Target, a SnoaL-like domain-containing protein from Actinomycetes: MTTRTPTVLDRYIGLADRAVHEEAALQELLALFAPGATVRIGPEPVRGREAVAAFYRAHFAALADSRHYWNTTVLEDGTLRAEWAAAARTADGGLMTVAGVEHARVDADGLIADLHNTFTRPPG

Starting nanobody (VHH), numbered sequentially along the chain: QVQLVETGGGLVQPGGSLRLSCTASGFTFSNFSMNWVRQAPGKGLEWLSLIKGDGSIISYADSVKGRFTISRDNAKNTLYLQMNSLQPDDTAVYFCARITLDTSSGYPRPTFHWGQGTQVTVSS

Predicted starting complex, target first:
């Protein structure tokens, strides 16, 4: 469900399902990141515009479809927090479900400088 | 059982062209994104290009953009790389790679599965 006042984190999650299928949506999603952004989905962080783009291209290319639902909160220090859950189909036709909490730090230009996900339900 | 077999490498003069092929078996080829990567002598792997299973997204590394063209024939389970304007720096073993989403570590990790490779040598 969308929030009343969308944040850049809302735009990021909201683009994910389209980015599986559309180059334009992938480019919109990548444009939300600062040039030096750090993304941590697994144990190893991905840093910088080129590496972040490569990570997301590979990630979305491995999926056949997905659907996300989420809620966002702005924390006292300005960090954006989202609880999220998704179902996805992998290329082999498998179904996976996954859930987590994402935190995004936003720079002075309104771009995501740091994105850190913690899984509350690992993909399975 | 999953097999990727690259062919079409060889010796070519600077400015020349080659067309690489990759024949896939043991999986539903049209469902999977496919990639070309290369490894030059003494160097790490360099990603070159990606094409989604239905061809909806195609991308290239800057180093080959405009000179290389990725394509696929899903009826023949074959991936292609047309390489034009070859230069000595293009000398490498070229691999085709299937991208999958590995979730065994508790987070989604895009992974590549590649064939044995085919040698391309650009030499005057």
């Amino acid at each position: 469900m969308t929030t009343r006042t969308p944040t850049v984190l809302d735009r990021y999650i909201g683009l994910a399902d389209r980015a599986v299928h559309e180059e334009a949506a992938l480019q919109e999603l990548l444009a939300l990141f600062a040039p030096g952004a750090t993304v941590r989905i697994g144990p190893e962080p991905v840093r910088g515009r080129e590496a972040v783009a490569a990570f997301y291209r590979a990630h979305f290319a491995a999926l056949a479809d997905s659907r996300h639902y989420w809620n966002t909160t702005v924390l006292e220090d300005g960090t954006l927090r989202a609880e999220w859950a998704a179902a996805a189909r992998t290329a082999d036709g498998g179904l996976m479900t996954v859930a987590g909490v994402e935190h995004a730090r936003v720079d002075a230009d309104g771009l995501i400088a740091d994105l850190h996900n913690t899984f509350t339900r690992p993909p399975g | 059982q999953v097999q990727l077999v690259e062919t079409g490498g060889g010796l070519v003069q600077p400015g020349g062209s080659l067309r690489l092929s990759c024949t896939a078996s043991g999986f539903t080829f049209s469902n999977f994104s496919m990639n070309w990567v290369r490894q030059a002598p003494g160097k790490g792997l360099e990603w070159l290009s990606l094409i989604k299973g239905d061809g909806s997204i195609i991308s290239y590394a800057d180093s080959v953009k405009g000179r290389f063209t990725i394509s696929r024939d899903n009826a023949k389970n074959t991936l292609y790389l047309q390489m034009n304007s070859l230069q000595p720096d293009d000398t490498a073993v070229y691999f085709c790679a299937r991208i999958t989403l590995d979730t065994s570590s508790g987070y989604p990790r895009p992974t590549f599965h590649w064939g044995q490779g085919t040698q391309v040598t650009v030499s005057s």

All structures and outcomes described here are computational predictions, and none has been tested by experiment.

## Mutant 1

The CDR3 replacement p.Thr103Phe performs on a par with the starting design in silico and is not kept. The binder's Thr103 packs against target Pro123, and the larger phenylalanine also reaches target Thr90 and Met96. However, binder Leu101 loses its own contact with Met96, so the ring may redistribute hydrophobic packing more than add to it.

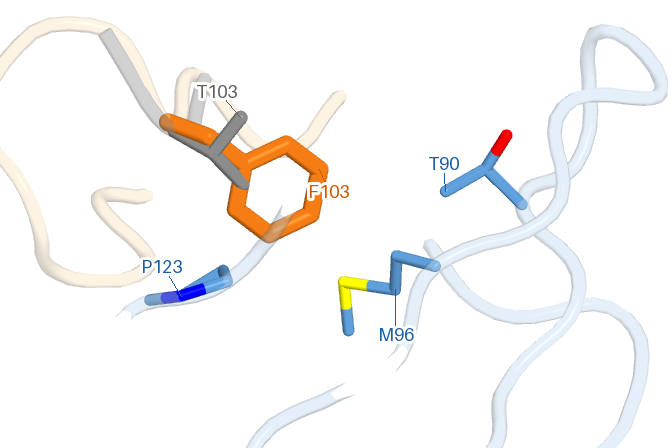
Close-up of p.Thr103Phe beside target Thr90, Met96 and Pro123, with the old side chain in gray, the new one in orange and target residues in blue. Only one of the repeated predictions is pictured each time, with dashes for its possible hydrogen bonds; the text counts only contacts that most of the models share.

## Mutant 2

With p.Asn31Arg in CDR1, the binder outperforms the starting design in silico and becomes the best design so far. Asn31 forms a hydrogen bond to the backbone of target Ala91, whereas arginine only grazes the target's Ala91, Asp92 and Gly93. These contacts do not explain the gain, although a positive charge near the acidic Asp92 may help.

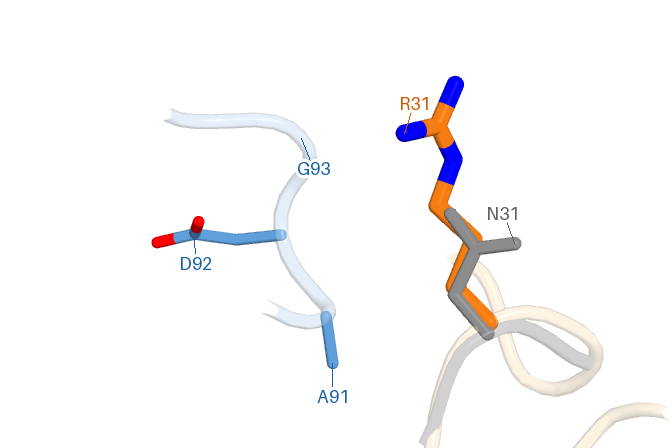
The p.Asn31Arg replacement is shown with target Ala91, Asp92 and Gly93.

## Mutant 3

The pair p.Ile57Thr + p.Gly106Asn underperforms the best design so far by a wide margin in silico and is dropped. Beforehand, Ile57 in CDR2 rests on target His21, Glu22 and Glu23, and Gly106 in CDR3 skims target Phe119, Pro122 and Pro123. The mutant cannot be placed reliably on the target, so its contacts are unknown. Threonine offers less hydrophobic surface and asparagine adds a side chain where there was none; either could be responsible.

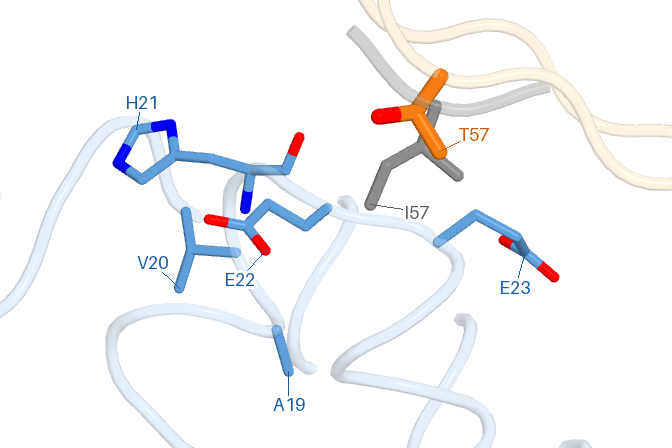
Here p.Ile57Thr is overlaid on the earlier design's pose, next to target Ala19 through Glu23.

## Mutant 4

Combining p.Arg31Ile + p.Leu50Ile + p.Tyr107Arg gives a mutant that greatly underperforms in silico, leaving mutant 2 as the best design so far. In that design, binder Arg31 lies near target Asp92, Leu50 of CDR2 contacts target Ala61, and Tyr107 of CDR3 covers target Gly42, Pro43 and Phe119. No dependable arrangement emerges for the new complex. A charged group seems poorly suited to the nonpolar patch under the tyrosine, but the three effects cannot be separated.

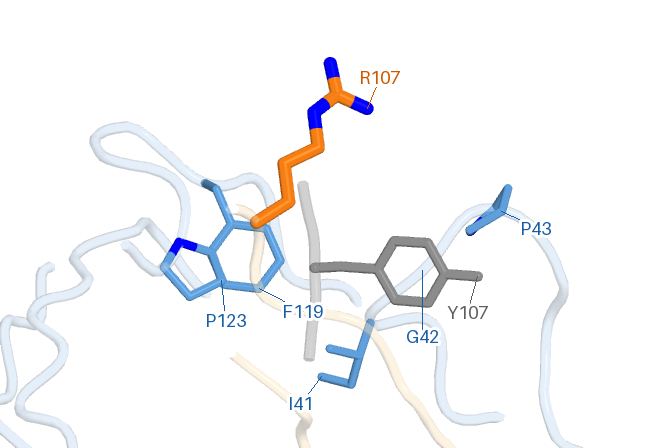
The p.Tyr107Arg replacement is superimposed on the earlier design's pose, with target Ile41, Gly42, Pro43, Phe119 and Pro123.

## Mutant 5

On its own, p.Leu101Val severely underperforms the best design so far in silico, and leucine stays. This CDR3 leucine packs against target Ala62 and Met96; with valine, the binder's position becomes uncertain. Valine is also hydrophobic but is shorter and branches closer to the backbone, which suggests that reach and shape matter here.

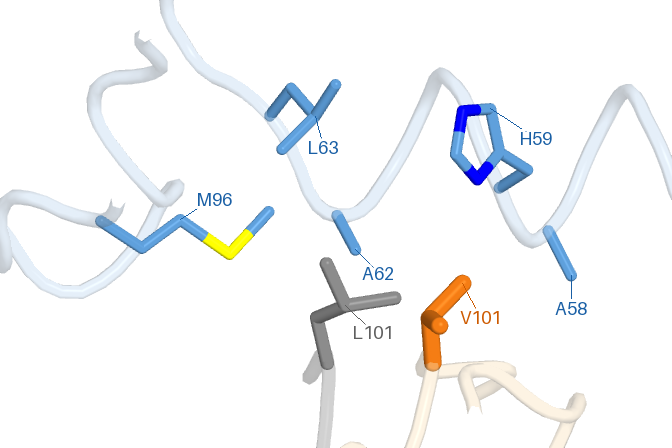
Target Ala58, His59, Ala62, Leu63 and Met96 are drawn around p.Leu101Val.

## Mutant 6

The combination p.Ile58Leu + p.Tyr107Arg strongly underperforms the best design so far in silico and is discarded. Binder Ile58, in CDR2, only brushes target Glu23, while Tyr107 lies against target Gly42, Pro43 and Phe119. The mutant's contacts cannot be assigned. Arg107 is shared with mutant 4, which casts suspicion on the loss of the aromatic ring, though neither mutant isolates it.

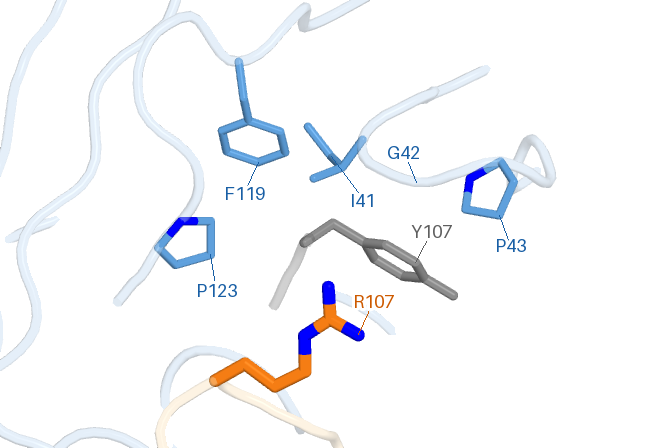
An overlay on the earlier design's pose shows p.Tyr107Arg near target Ile41, Gly42, Pro43, Phe119 and Pro123.

## Mutant 7

Together, p.Ile57Val + p.Thr103Ile + p.Tyr107Trp outperform mutant 2 in silico, and all three pass into the new best design so far. Binder Val57 retains contact with target His21 but gives up Glu22 and Glu23, and Ile103 sits on target Pro123 as threonine did. Trp107 keeps the tyrosine's partners and extends to target Ile41 and Phe55. Elsewhere, binder Ser59 now meets target Glu23, and binder Pro110 meets target Phe55. Wider nonpolar coverage by the indole ring is a plausible contributor, but this mutant alone cannot apportion the credit.

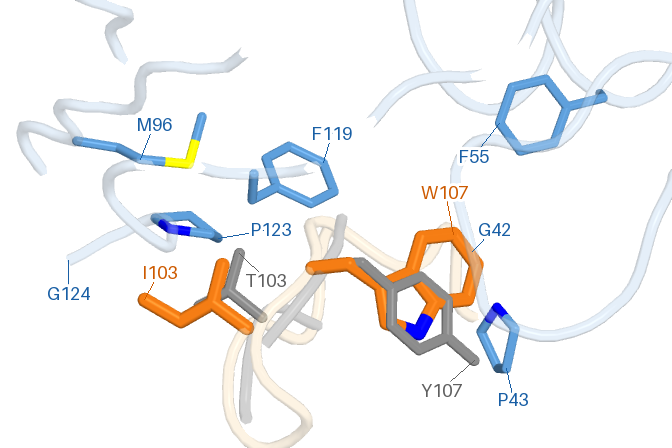
The replacements p.Thr103Ile + p.Tyr107Trp appear with target Gly42, Pro43, Phe55, Met96, Phe119, Pro123 and Gly124.

## Mutant 8

The reversion p.Trp107Tyr underperforms the best design so far in silico, so tryptophan is retained. Tyrosine still covers target Gly42, Pro43 and Phe119 but falls short of Ile41 and Phe55. Binder Pro110 also loses target Phe55, and binder Leu101 loses target Leu63. This comparison isolates a benefit of Trp107, probably because its larger ring fills the patch more fully and supports neighboring CDR3 contacts.

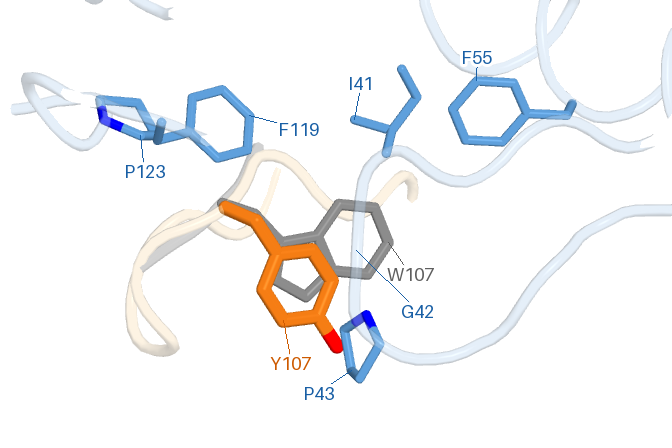
Close-up of p.Trp107Tyr with target Ile41, Gly42, Pro43, Phe55, Phe119 and Pro123.

## Mutant 9

Carrying p.Gly106Arg, the binder heavily underperforms the best design so far in silico, and glycine stays. Gly106 makes only glancing contact with target Phe119, Pro122 and Pro123, yet the arginine mutant has no well-defined binding mode. Glycine may permit a tight approach or a backbone turn that other residues disfavor. This would also fit mutant 3, which includes asparagine here.

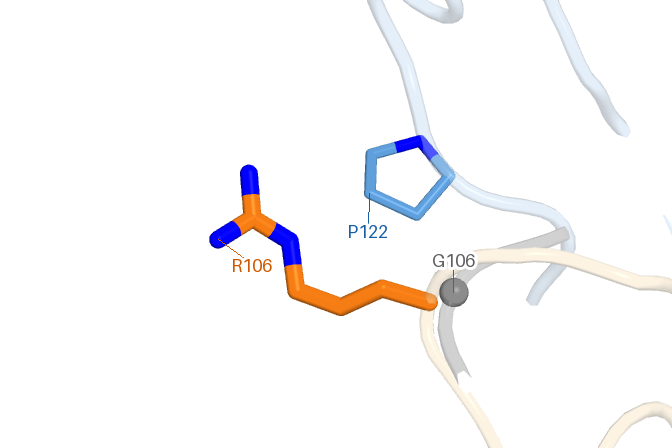
The p.Gly106Arg replacement is drawn beside target Pro122.

## Mutant 10

The CDR3 pair p.Ile99Val + p.Phe112Glu sharply underperforms the best design so far in silico and is not adopted. Binder Ile99 packs against target Ala58 and Ala62, and Phe112 leans on the same Ala58. The mutant's placement is too uncertain to read. Shortening one side chain and putting a charge on the other may leave this nonpolar helix face poorly covered, with the share of each unknown.

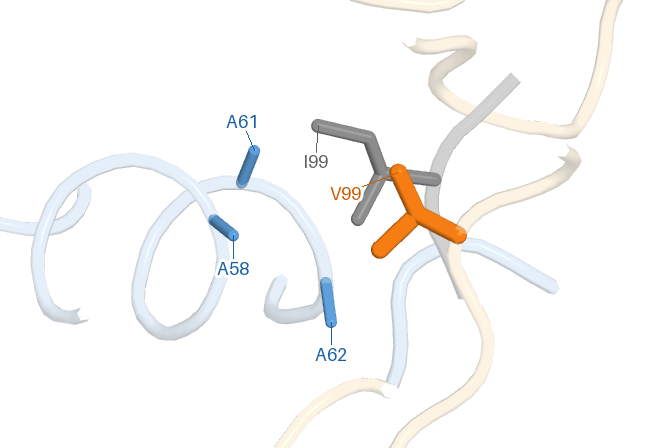
Target Ala58, Ala61 and Ala62 are shown with p.Ile99Val.

## Mutant 11

With p.Lys52Trp + p.Ile99Lys + p.Leu101Tyr, the design greatly underperforms in silico, and mutant 7 remains the best design so far. There, Lys52 of CDR2 donates hydrogen bonds to the backbone of target Val20 and Leu63. Binder Ile99 covers target Ala58 and Ala62, and Leu101 contacts target His59, Ala62 and Leu63. No trustworthy geometry is obtained after the replacements. Loss of the amino group at 52, a charge against the alanines and extra bulk at 101 are all possible causes.

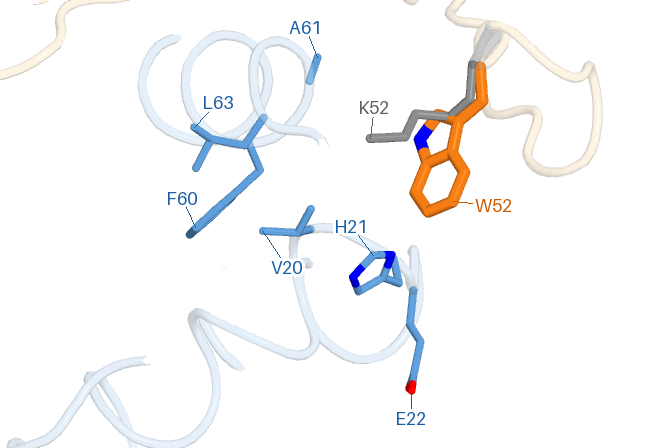
Laid onto the earlier design's pose, p.Lys52Trp appears with target Val20, His21, Glu22, Phe60, Ala61 and Leu63.

## Mutant 12

The single replacement p.Trp107Lys underperforms the best design so far by a large margin in silico and is rejected. Tryptophan spans target Ile41, Gly42, Pro43, Phe55 and Phe119, whereas the lysine mutant cannot be positioned with confidence. Taken with the tyrosine and arginine mutants, this suggests that the patch prefers a broad aromatic surface to a flexible, positively charged chain.

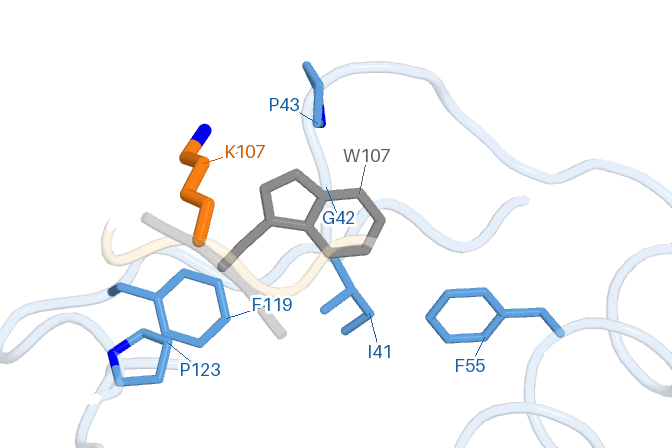
The p.Trp107Lys replacement is overlaid on the earlier design's pose, among target Ile41, Gly42, Pro43, Phe55, Phe119 and Pro123.

## Mutant 13

The mutant bearing p.Arg31Met + p.Lys52Trp severely underperforms the best design so far in silico and is set aside. Before the change, binder Arg31 hydrogen-bonds to the backbone of target Asp92, and Lys52 to that of target Val20 and Leu63. The new contacts are unresolved. Methionine's side chain cannot donate such a bond, and a rigid indole is unlikely to mimic lysine's amino group. Trp52 also occurs in mutant 11 but is not tested alone.

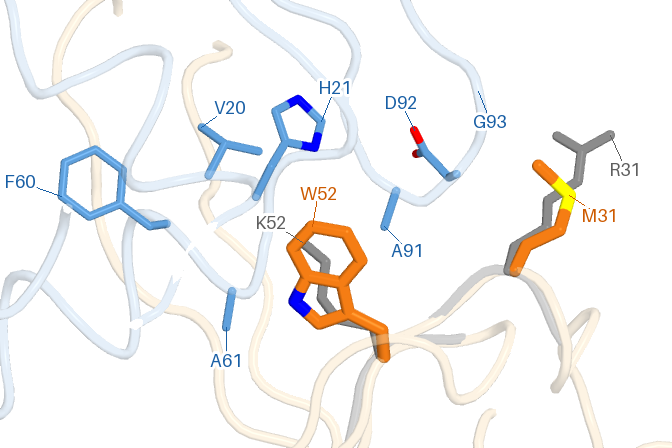
On the earlier design's pose, p.Arg31Met + p.Lys52Trp are shown with target Val20, His21, Phe60, Ala61, Ala91, Asp92 and Gly93.

## Mutant 14

The set p.Arg31Tyr + p.Ser59Gly + p.Thr100Val strongly underperforms the best design so far in silico, and none is kept. Binder Arg31 bonds to the backbone of target Asp92, Ser59 in CDR2 touches target Glu23 and hydrogen-bonds to target Arg57, and Thr100 in CDR3 just reaches target Ala62. The mutant's orientation is unclear. Losing the polar side chains at 31 and 59 may matter, although an effect of valine on CDR3 cannot be excluded.

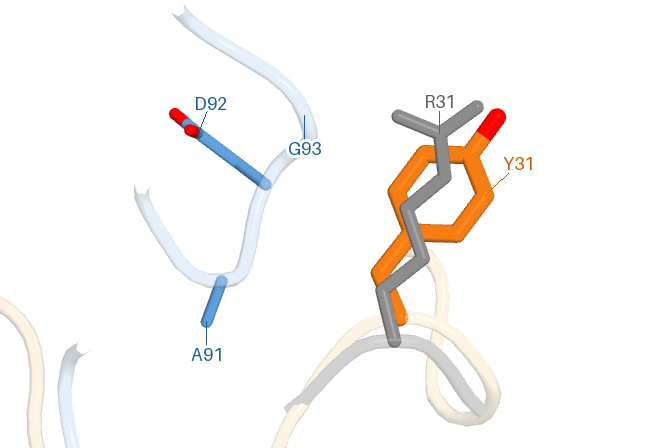
Close-up of p.Arg31Tyr with target Ala91, Asp92 and Gly93.

## Mutant 15

Introducing p.Ser59Thr + p.Leu101Ile + p.Pro110Gly yields a binder that heavily underperforms the best design so far in silico and is not carried forward. Ser59 normally engages target Glu23 and Arg57, Leu101 contacts target His59, Ala62 and Leu63, and Pro110 rests on target Phe55, Ala58 and His59. No reliable complex is predicted for the mutant. Isoleucine branches near the backbone like the valine of mutant 5, and glycine removes proline's packing surface and rigidity, but any of the three replacements could contribute.

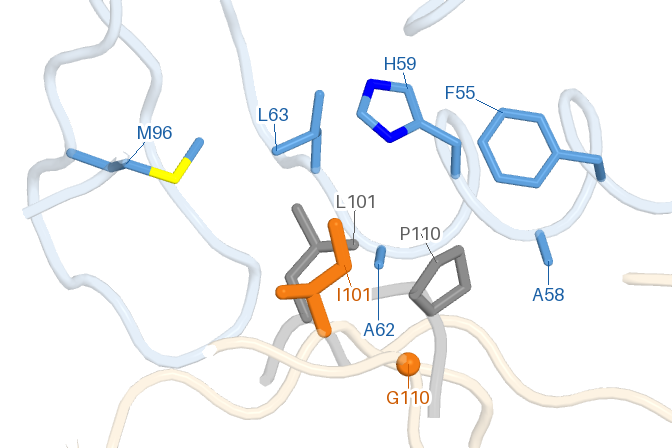
The pair p.Leu101Ile + p.Pro110Gly is superimposed on the earlier design's pose, with target Phe55, Ala58, His59, Ala62, Leu63 and Met96.

## Mutant 16

The pair p.Phe32Tyr + p.Phe112His outperforms the best design so far in silico, and both replacements are kept. In CDR1, Phe32 packs against target Ala91 and Asp92, while tyrosine keeps only Ala91. In CDR3, Phe112 rests on target Ala58, which histidine scarcely reaches. This lighter packing does not account for the gain. Both side chains stay aromatic and become more polar, which might suit partly exposed positions.

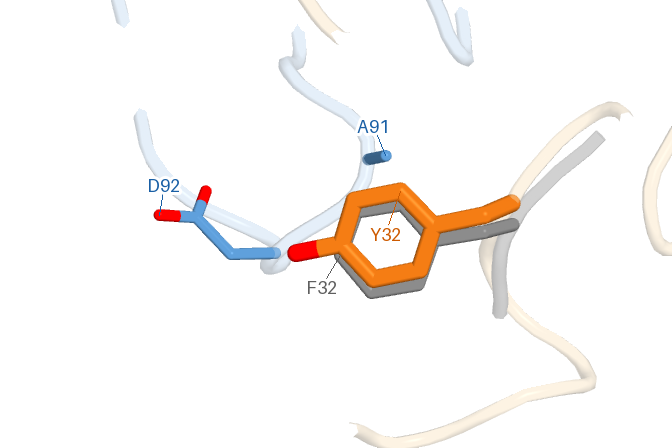
The p.Phe32Tyr replacement is shown next to target Ala91 and Asp92.

## Final design

The best design overall is mutant 16: QVQLVETGGGLVQPGGSLRLSCTASGFTFSRYSMNWVRQAPGKGLEWLSLIKGDGSVISYADSVKGRFTISRDNAKNTLYLQMNSLQPDDTAVYFCARITLDISSGWPRPTHHWGQGTQVTVSS

It carries p.Asn31Arg + p.Phe32Tyr + p.Ile57Val + p.Thr103Ile + p.Tyr107Trp + p.Phe112His and far outperforms the starting design in silico, although confidence in its predicted interface is only moderate.

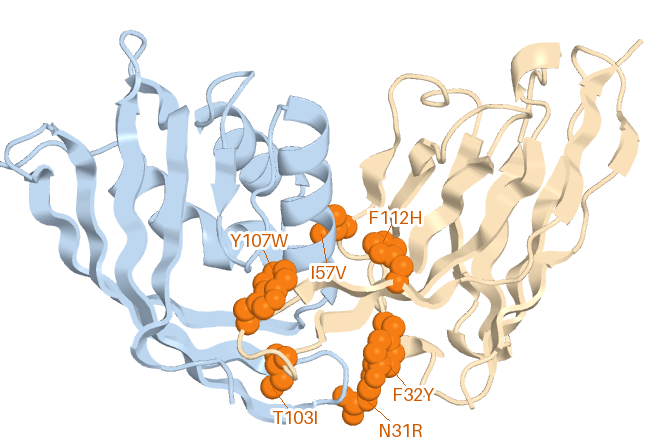
The whole final complex is shown with the target in pale blue, the binder in pale orange and the side chains that differ from the start as orange spheres.

## What the predictions favor

The predictions favor a CDR3 that fits closely over nonpolar target surface. The clearest evidence supports tryptophan at binder position 107, spanning target Ile41 to Pro43, Phe55 and Phe119; leucine at 101, against target Ala62 and Leu63; and glycine at 106. Binder Ile99, Pro108 and Pro110 extend this packing along the target helix, though their individual roles are untested. Position 103 is more permissive, accommodating threonine, phenylalanine or isoleucine.

Around this core, the favored design directs hydrogen bonds at the target backbone, from binder Lys52 to Val20, Phe60 and Leu63, and from binder Ser33 to Ala61. Arginine is preferred to asparagine at binder position 31, near target Asp92. Binder Tyr32, Val57 and His112 are supported only as parts of combinations.

The predictions argue against lysine at 107, a shortened side chain at 101 and a bulky, charged one at 106. Less directly, through combined replacements, they also disfavor arginine at 107, tryptophan at 52, glycine at 110, and charged residues at 99 or 112 facing the target's helical alanines.